Mutating a nanobody against a CDGSH zinc finger protein

The target was an iron-binding zinc finger CDGSH type domain-containing protein from Eumetazoa.

Target sequence: MSDAKSCNSSQLEENTEKPKLCPTVAMYGPYSVENLEPGKIRKWCTCGLSKKQPWCDGTHKGTGFKSLKWKVPDKPQKLYSICGCKHTSSPPFCDGSHIELPSEFNARQKACQQMHSEGIKLCTGCGWVPQW

Starting nanobody, numbered sequentially rather than by an antibody scheme: QVQLQESGGGLVQPGGSLRLSCAASGFTFDLYNMYWVRQAPEKGLEWVSTINFDGDYTYYKDSVKGRFTVSRDNAKNTLYLQMNSLKPEDAAQYYCATESDYYPGYIYRGQGTQVTVSS

Predicted structure:
Amino acid sequence: MSDAKSCNSSQLEENTEKPKLCPTVAMYGPYSVENLEPGKIRKWCTCGLSKKQPWCDGTHKGTGFKSLKWKVPDKPQKLYSICGCKHTSSPPFCDGSHIELPSEFNARQKACQQMHSEGIKLCTGCGWVPQW
Amino acid sequence: QVQLQESGGGLVQPGGSLRLSCAASGFTFDLYNMYWVRQAPEKGLEWVSTINFDGDYTYYKDSVKGRFTVSRDNAKNTLYLQMNSLKPEDAAQYYCATESDYYPGYIYRGQGTQVTVSS
């Protein structure tokens, strides 16, 4: 089945001429975060590699992904559902995109023709990562 | 134990409306996103709509945007889906769903309610 579309990266680029980069999935679901400090800037992990999900820890360097800066509202909600799958259309928030993603992500990786060597952090063509 | 029970399905003509309800119990309802998903015969689960824990953010699949409205009443532990301008392609078993804290990536859902749109 060749239904696989271009990767639905949640990273919004200022210039849409760039090819979309395919992130990996950190979690098929949201990270629930509580009591965020009003007005603070948070850097949302867009590539899926951070060890401090849902927030950036610098692992995106060298992948072409950039963290997403998000200012916590002056009157924040008590709880936010922050995207873990990195495929939301409303970053940084979970919009349910993770629900259909397991089958789509697996199919995209199986169809990928890029070399998946152990020396890369992430295949930006399909979101594959080494399993080490 | 998480329990989700959908209701409000039925047979409707194209262009008609239905309102689905989902009664939730066994978890703290107002701490979770709630989802509507659907499954047509011989198809996989399709995401339809998302509403965050207090209802301030709603999200819709493009094909239903403008026709469907998700809402929740946290005092009654109930999720709703108002479906207007129904089309034959909306016919499916509809489920409400939420995430498991215990099993990351697992989605609890109920038994579903059938929506049929007949010409």

Every structure and binding outcome described here came from computation, not from experiment.

The first mutant, T50E+Y57T, ranked lower than the starting nanobody, which remained the template. In the binder's CDR2, Thr50 had rested against target Asp95 and hydrogen-bonded to its backbone, while Tyr57 lay against target Gln77. The mutant could not be placed reliably. A glutamate beside Asp95 may have caused charge repulsion, though neither mutation was tested alone.

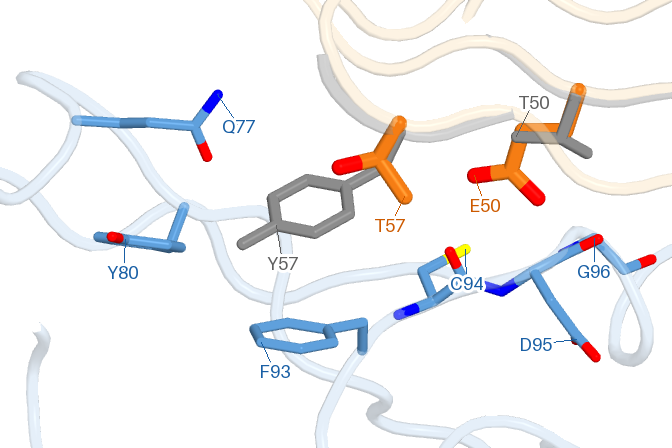
T50E+Y57T overlaid on the template's pose near target Gln77 and Asp95, with old side chains gray, new ones orange and target residues blue. Each close-up shows one of several predicted models, with close polar atoms joined by dashes; the text counts only contacts that most of the models share.

Y59N+G105M was predicted to be deleterious. The binder's Tyr59 had leaned on target Ser90 and Asp95, and Gly105 in CDR3 had grazed target Tyr28. No dependable binding geometry emerged, which could reflect either the lost ring or the added bulk of methionine.

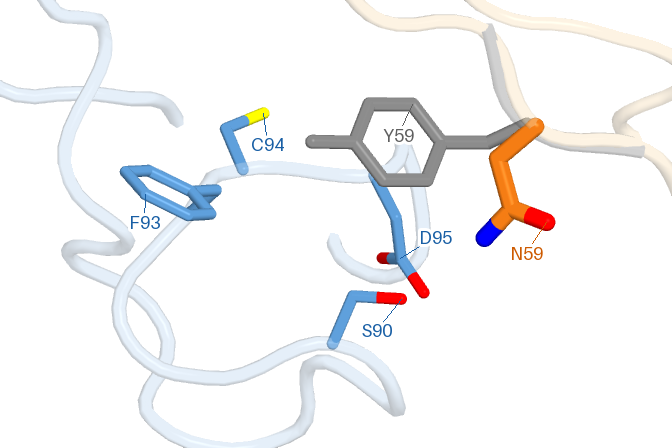
Y59N overlaid on the template's pose beside target Ser90 and Asp95.

L31R ranked higher and became the template. Leu31 in CDR1 had made only marginal contact with target Leu79, whereas arginine formed a salt bridge with target Glu34. The long, positive side chain apparently gave an underused position a partner of opposite charge.

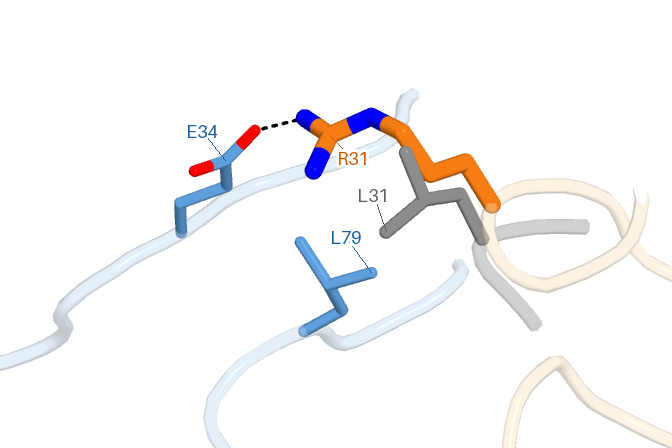
L31R with target Glu34 and Leu79.

For Y59S, the predicted effect was strongly negative. Without the tyrosine against target Ser90 and Asp95, the nanobody had no convincing placement. Serine retains a hydroxyl, so this single mutation suggested that the ring's reach and broad surface were what mattered.

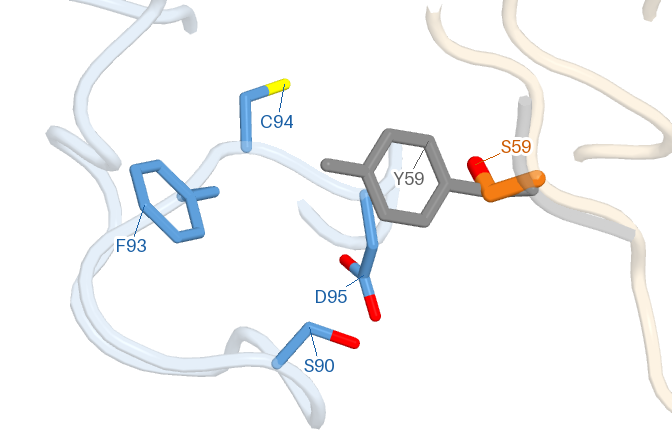
Y59S with target Ser90 and Asp95.

R31Y+F53L ranked far below the template. Both new side chains settled against target Leu79, as Phe53 in CDR2 had done, but the salt bridge to target Glu34 disappeared. So did a hydrogen bond from binder Asp56 to target Gln77. Extra nonpolar contact seemed a poor exchange for these polar interactions.

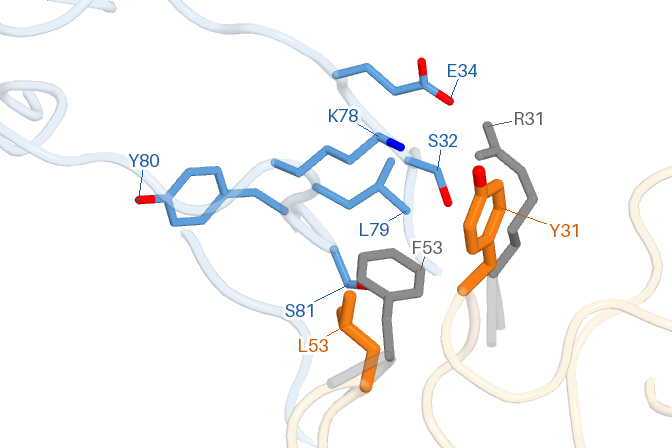
R31Y+F53L with target Glu34 and Leu79.

Y59N+E99D was predicted to be strongly deleterious. Glu99 in CDR3 had touched target Pro30 and hydrogen-bonded to target His98, but the mutant's contacts were too uncertain to read. Given the Y59S result, losing Tyr59 could have been enough to explain the drop.

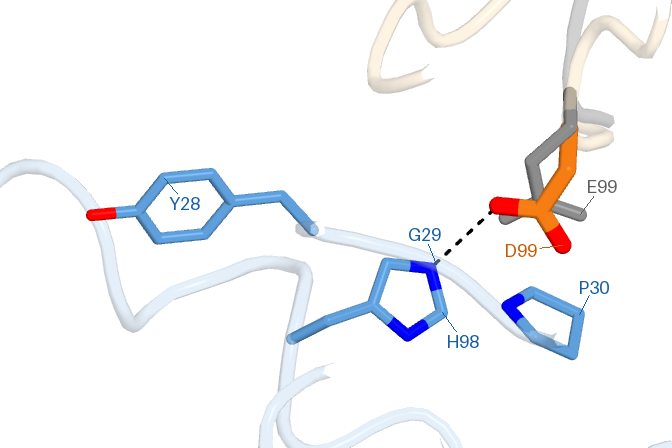
E99D with target Pro30 and His98.

The predicted effect of N52W+F53I was negative. Binder Asn52 had only brushed target Gln77, while tryptophan reached target Tyr80, Ser81 and Phe93 and hydrogen-bonded to the backbone of Cys94. Ile53 kept the contact with target Leu79, but binder Asp56 lost its bond to Gln77. The contacts did not clearly explain why the larger footprint fared worse.

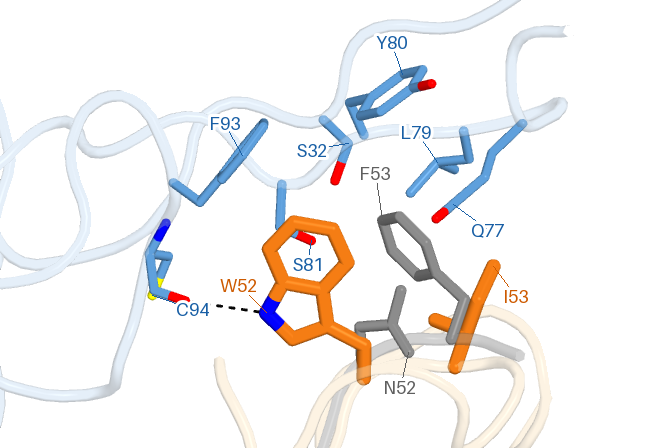
N52W+F53I with target Leu79, Tyr80, Ser81, Phe93 and Cys94.

Y35V+Y59Q ranked much lower. Tyr35 in CDR1 had nestled against target Gly96, His98 and Ile99, where a loop meets a short helix. Valine probably could not span that patch, but Tyr59 was removed too, so the lack of a credible complex could not be assigned to either mutation.

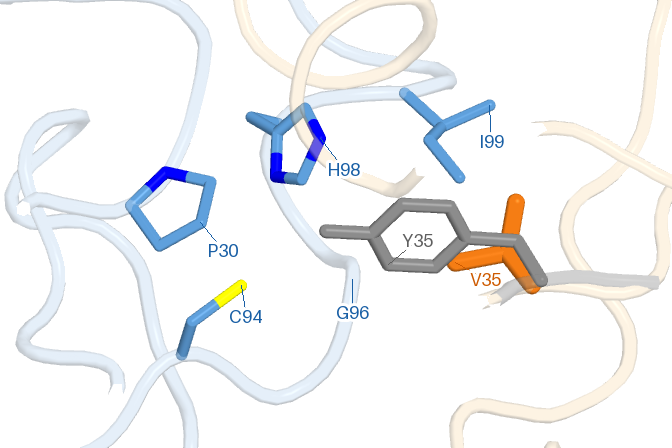
Y35V overlaid on the template's pose near target Gly96, His98 and Ile99.

Y57T+E99D was predicted to be beneficial, and both mutations joined Arg31 in the template. Binder Tyr57 by then only skimmed target Gln77, and threonine made no lasting contact. The shorter Asp99 preserved both the contact with target Pro30 and the hydrogen bond to His98, while binder Asp56 lost its bond to Gln77. No new contact accounted for the gain. It did suggest that T50E and Y59N had been the liabilities in the earlier pairings.

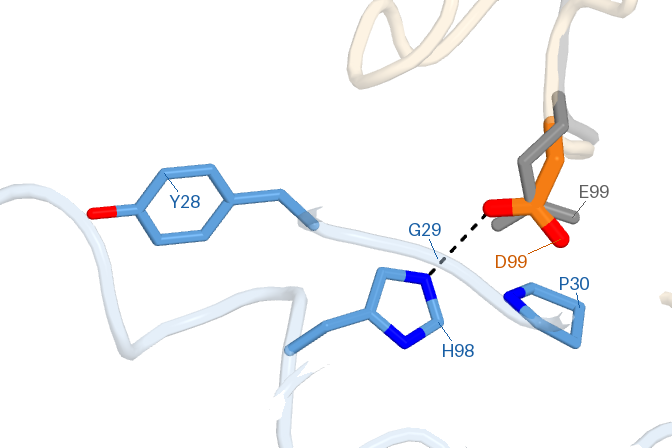
E99D beside target Tyr28, Gly29, Pro30 and His98.

Y35G+Y59G had a large negative predicted effect. It stripped away the rings that had covered target Gly96, His98 and Ile99 at one site and Ser90 and Asp95 at the other, and no trustworthy pose remained. Glycine offers no replacement surface and may also have loosened the nanobody's backbone.

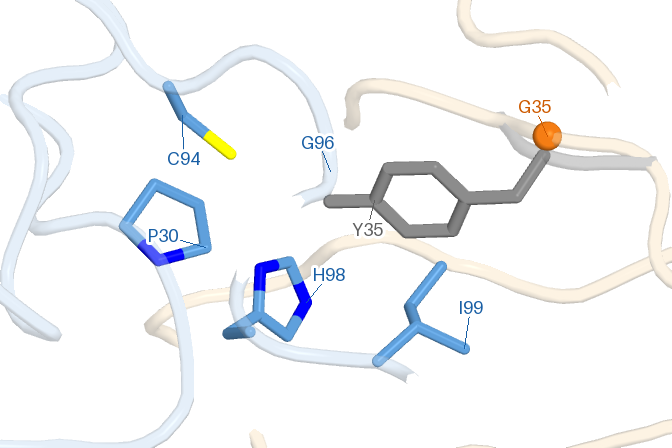
Y35G overlaid on the template's pose near target Gly96, His98 and Ile99.

R31F+Y35Q ranked far lower. Binder Arg31 had paired with target Glu34 and touched Leu79, despite the like charge of target Lys78 nearby. Phenylalanine cannot form that salt bridge, and glutamine lacks the flat face of Tyr35. Either loss might explain why the complex was poorly defined.

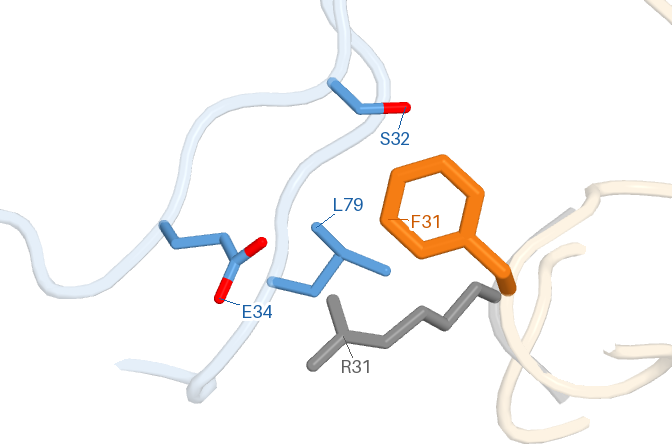
R31F overlaid on the template's pose near target Glu34 and Leu79.

In CDR3, P104E+G105D was predicted to be highly deleterious. Both original residues had lightly touched target Met27, with Gly105 also brushing Tyr28, yet the mutant found no clear position. Proline and glycine may have been shaping the loop, or two added acids may have suited this uncharged patch poorly.

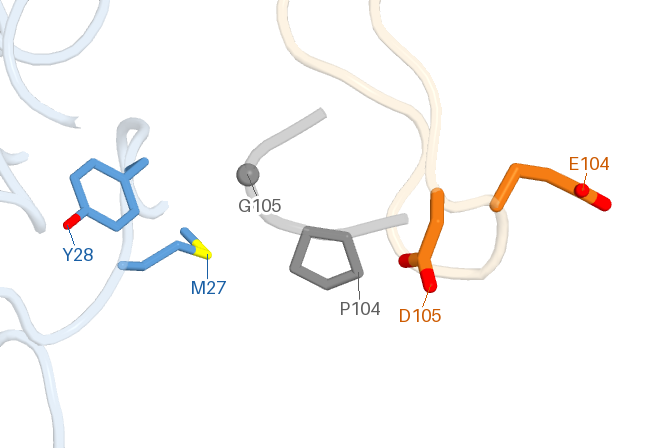
P104E+G105D overlaid on the template's pose beside target Met27 and Tyr28.

With Y35L+F53Q, the predicted effect was sharply negative. Leucine replaced the ring facing target Gly96, His98 and Ile99, and polar glutamine replaced the hydrophobic partner of target Leu79. The binding mode became uncertain. Hydrophobicity alone may not have sufficed at binder position 35, though F53Q could also have been responsible.

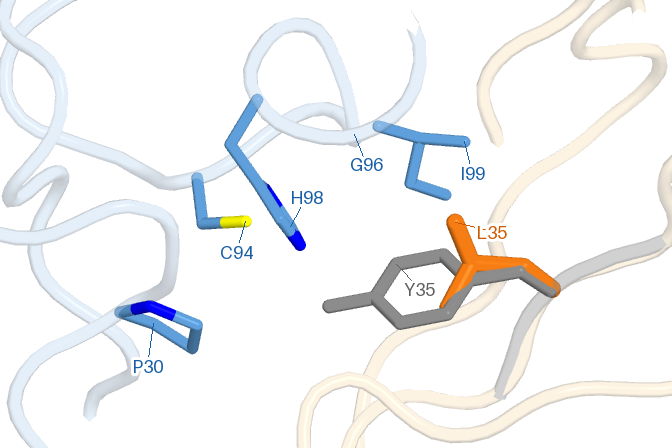
Y35L overlaid on the template's pose near target Gly96, His98 and Ile99.

D99F+G105K ranked far beneath the template. Phenylalanine could not reproduce the hydrogen bond from binder Asp99 to target His98, and lysine added bulk and charge near target Met27 and Tyr28. Both were plausible causes, but there was no reliable structure to check them against.

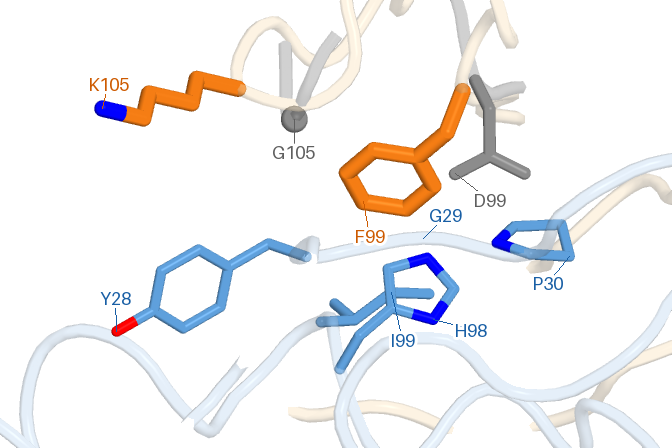
D99F+G105K overlaid on the template's pose near target Tyr28, Pro30 and His98.

D56Q+D99T was predicted to be severely deleterious. Binder position 56 lost its faint contact with target Gln77, Thr99 only grazed target Tyr28, Pro30 and His98, and the nanobody shifted. The hydrogen bond to His98 was gone, suggesting that a carboxylate anchored CDR3 better than a short hydroxyl side chain, although D99T was not tested alone.

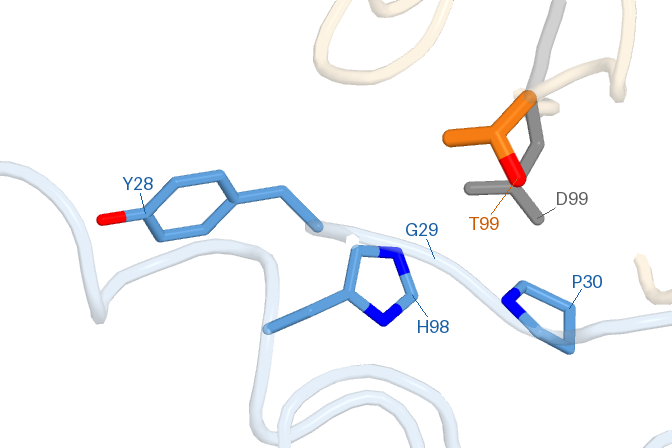
D99T with target Tyr28, Pro30 and His98.

N33L+F53P had a positive predicted effect and was carried forward. Asn33 in CDR1 had hydrogen-bonded to target Ser81, whereas leucine fitted against Pro30, Ser81 and Cys94. Pro53 maintained the contact with target Leu79. Broader nonpolar packing may have outweighed the lost hydrogen bond, and proline may have stiffened CDR2, but their contributions could not be separated.

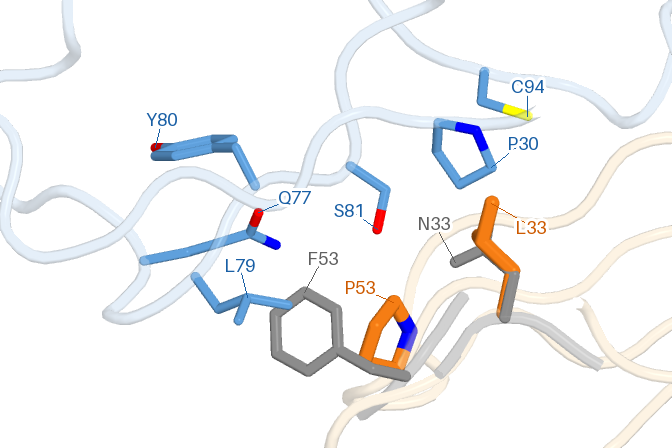
N33L+F53P with target Pro30, Leu79, Ser81 and Cys94.

The best design overall was L31R+N33L+F53P+Y57T+E99D. It ranked far higher than the starting nanobody, and its interface was predicted with moderate confidence.

Final sequence: QVQLQESGGGLVQPGGSLRLSCAASGFTFDRYLMYWVRQAPEKGLEWVSTINPDGDTTYYKDSVKGRFTVSRDNAKNTLYLQMNSLKPEDAAQYYCATDSDYYPGYIYRGQGTQVTVSS

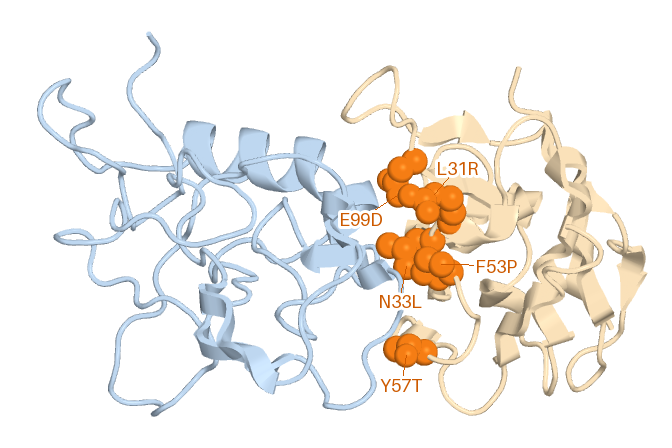
The final complex, with the target pale blue, the binder pale orange and the mutated side chains as orange spheres.

For this target, the predictions favored tyrosines at binder positions 35 and 59, the first against target Gly96, His98 and Ile99 and the second against Ser90 and Asp95. The case for Tyr59 was firmer, since Tyr35 was never changed alone. They also favored arginine at binder position 31 to pair with target Glu34, and an acidic side chain at 99 to hydrogen-bond with target His98. Nonpolar Leu33 and Pro53 did well together, meeting target Pro30 and Leu79 respectively. The binder's unchanged Val37, Trp47 and Thr50 completed the modelled interface around target Asp95, Ile99 and Glu100.

The predictions disfavored mutants that shrank either key tyrosine, gave up the charge at binder position 31 or 99, put an acid at 50, or replaced Pro104 or Gly105, though most of these mutations came in pairs. Extra contact was not enough in itself, as the mutant with tryptophan at 52 showed.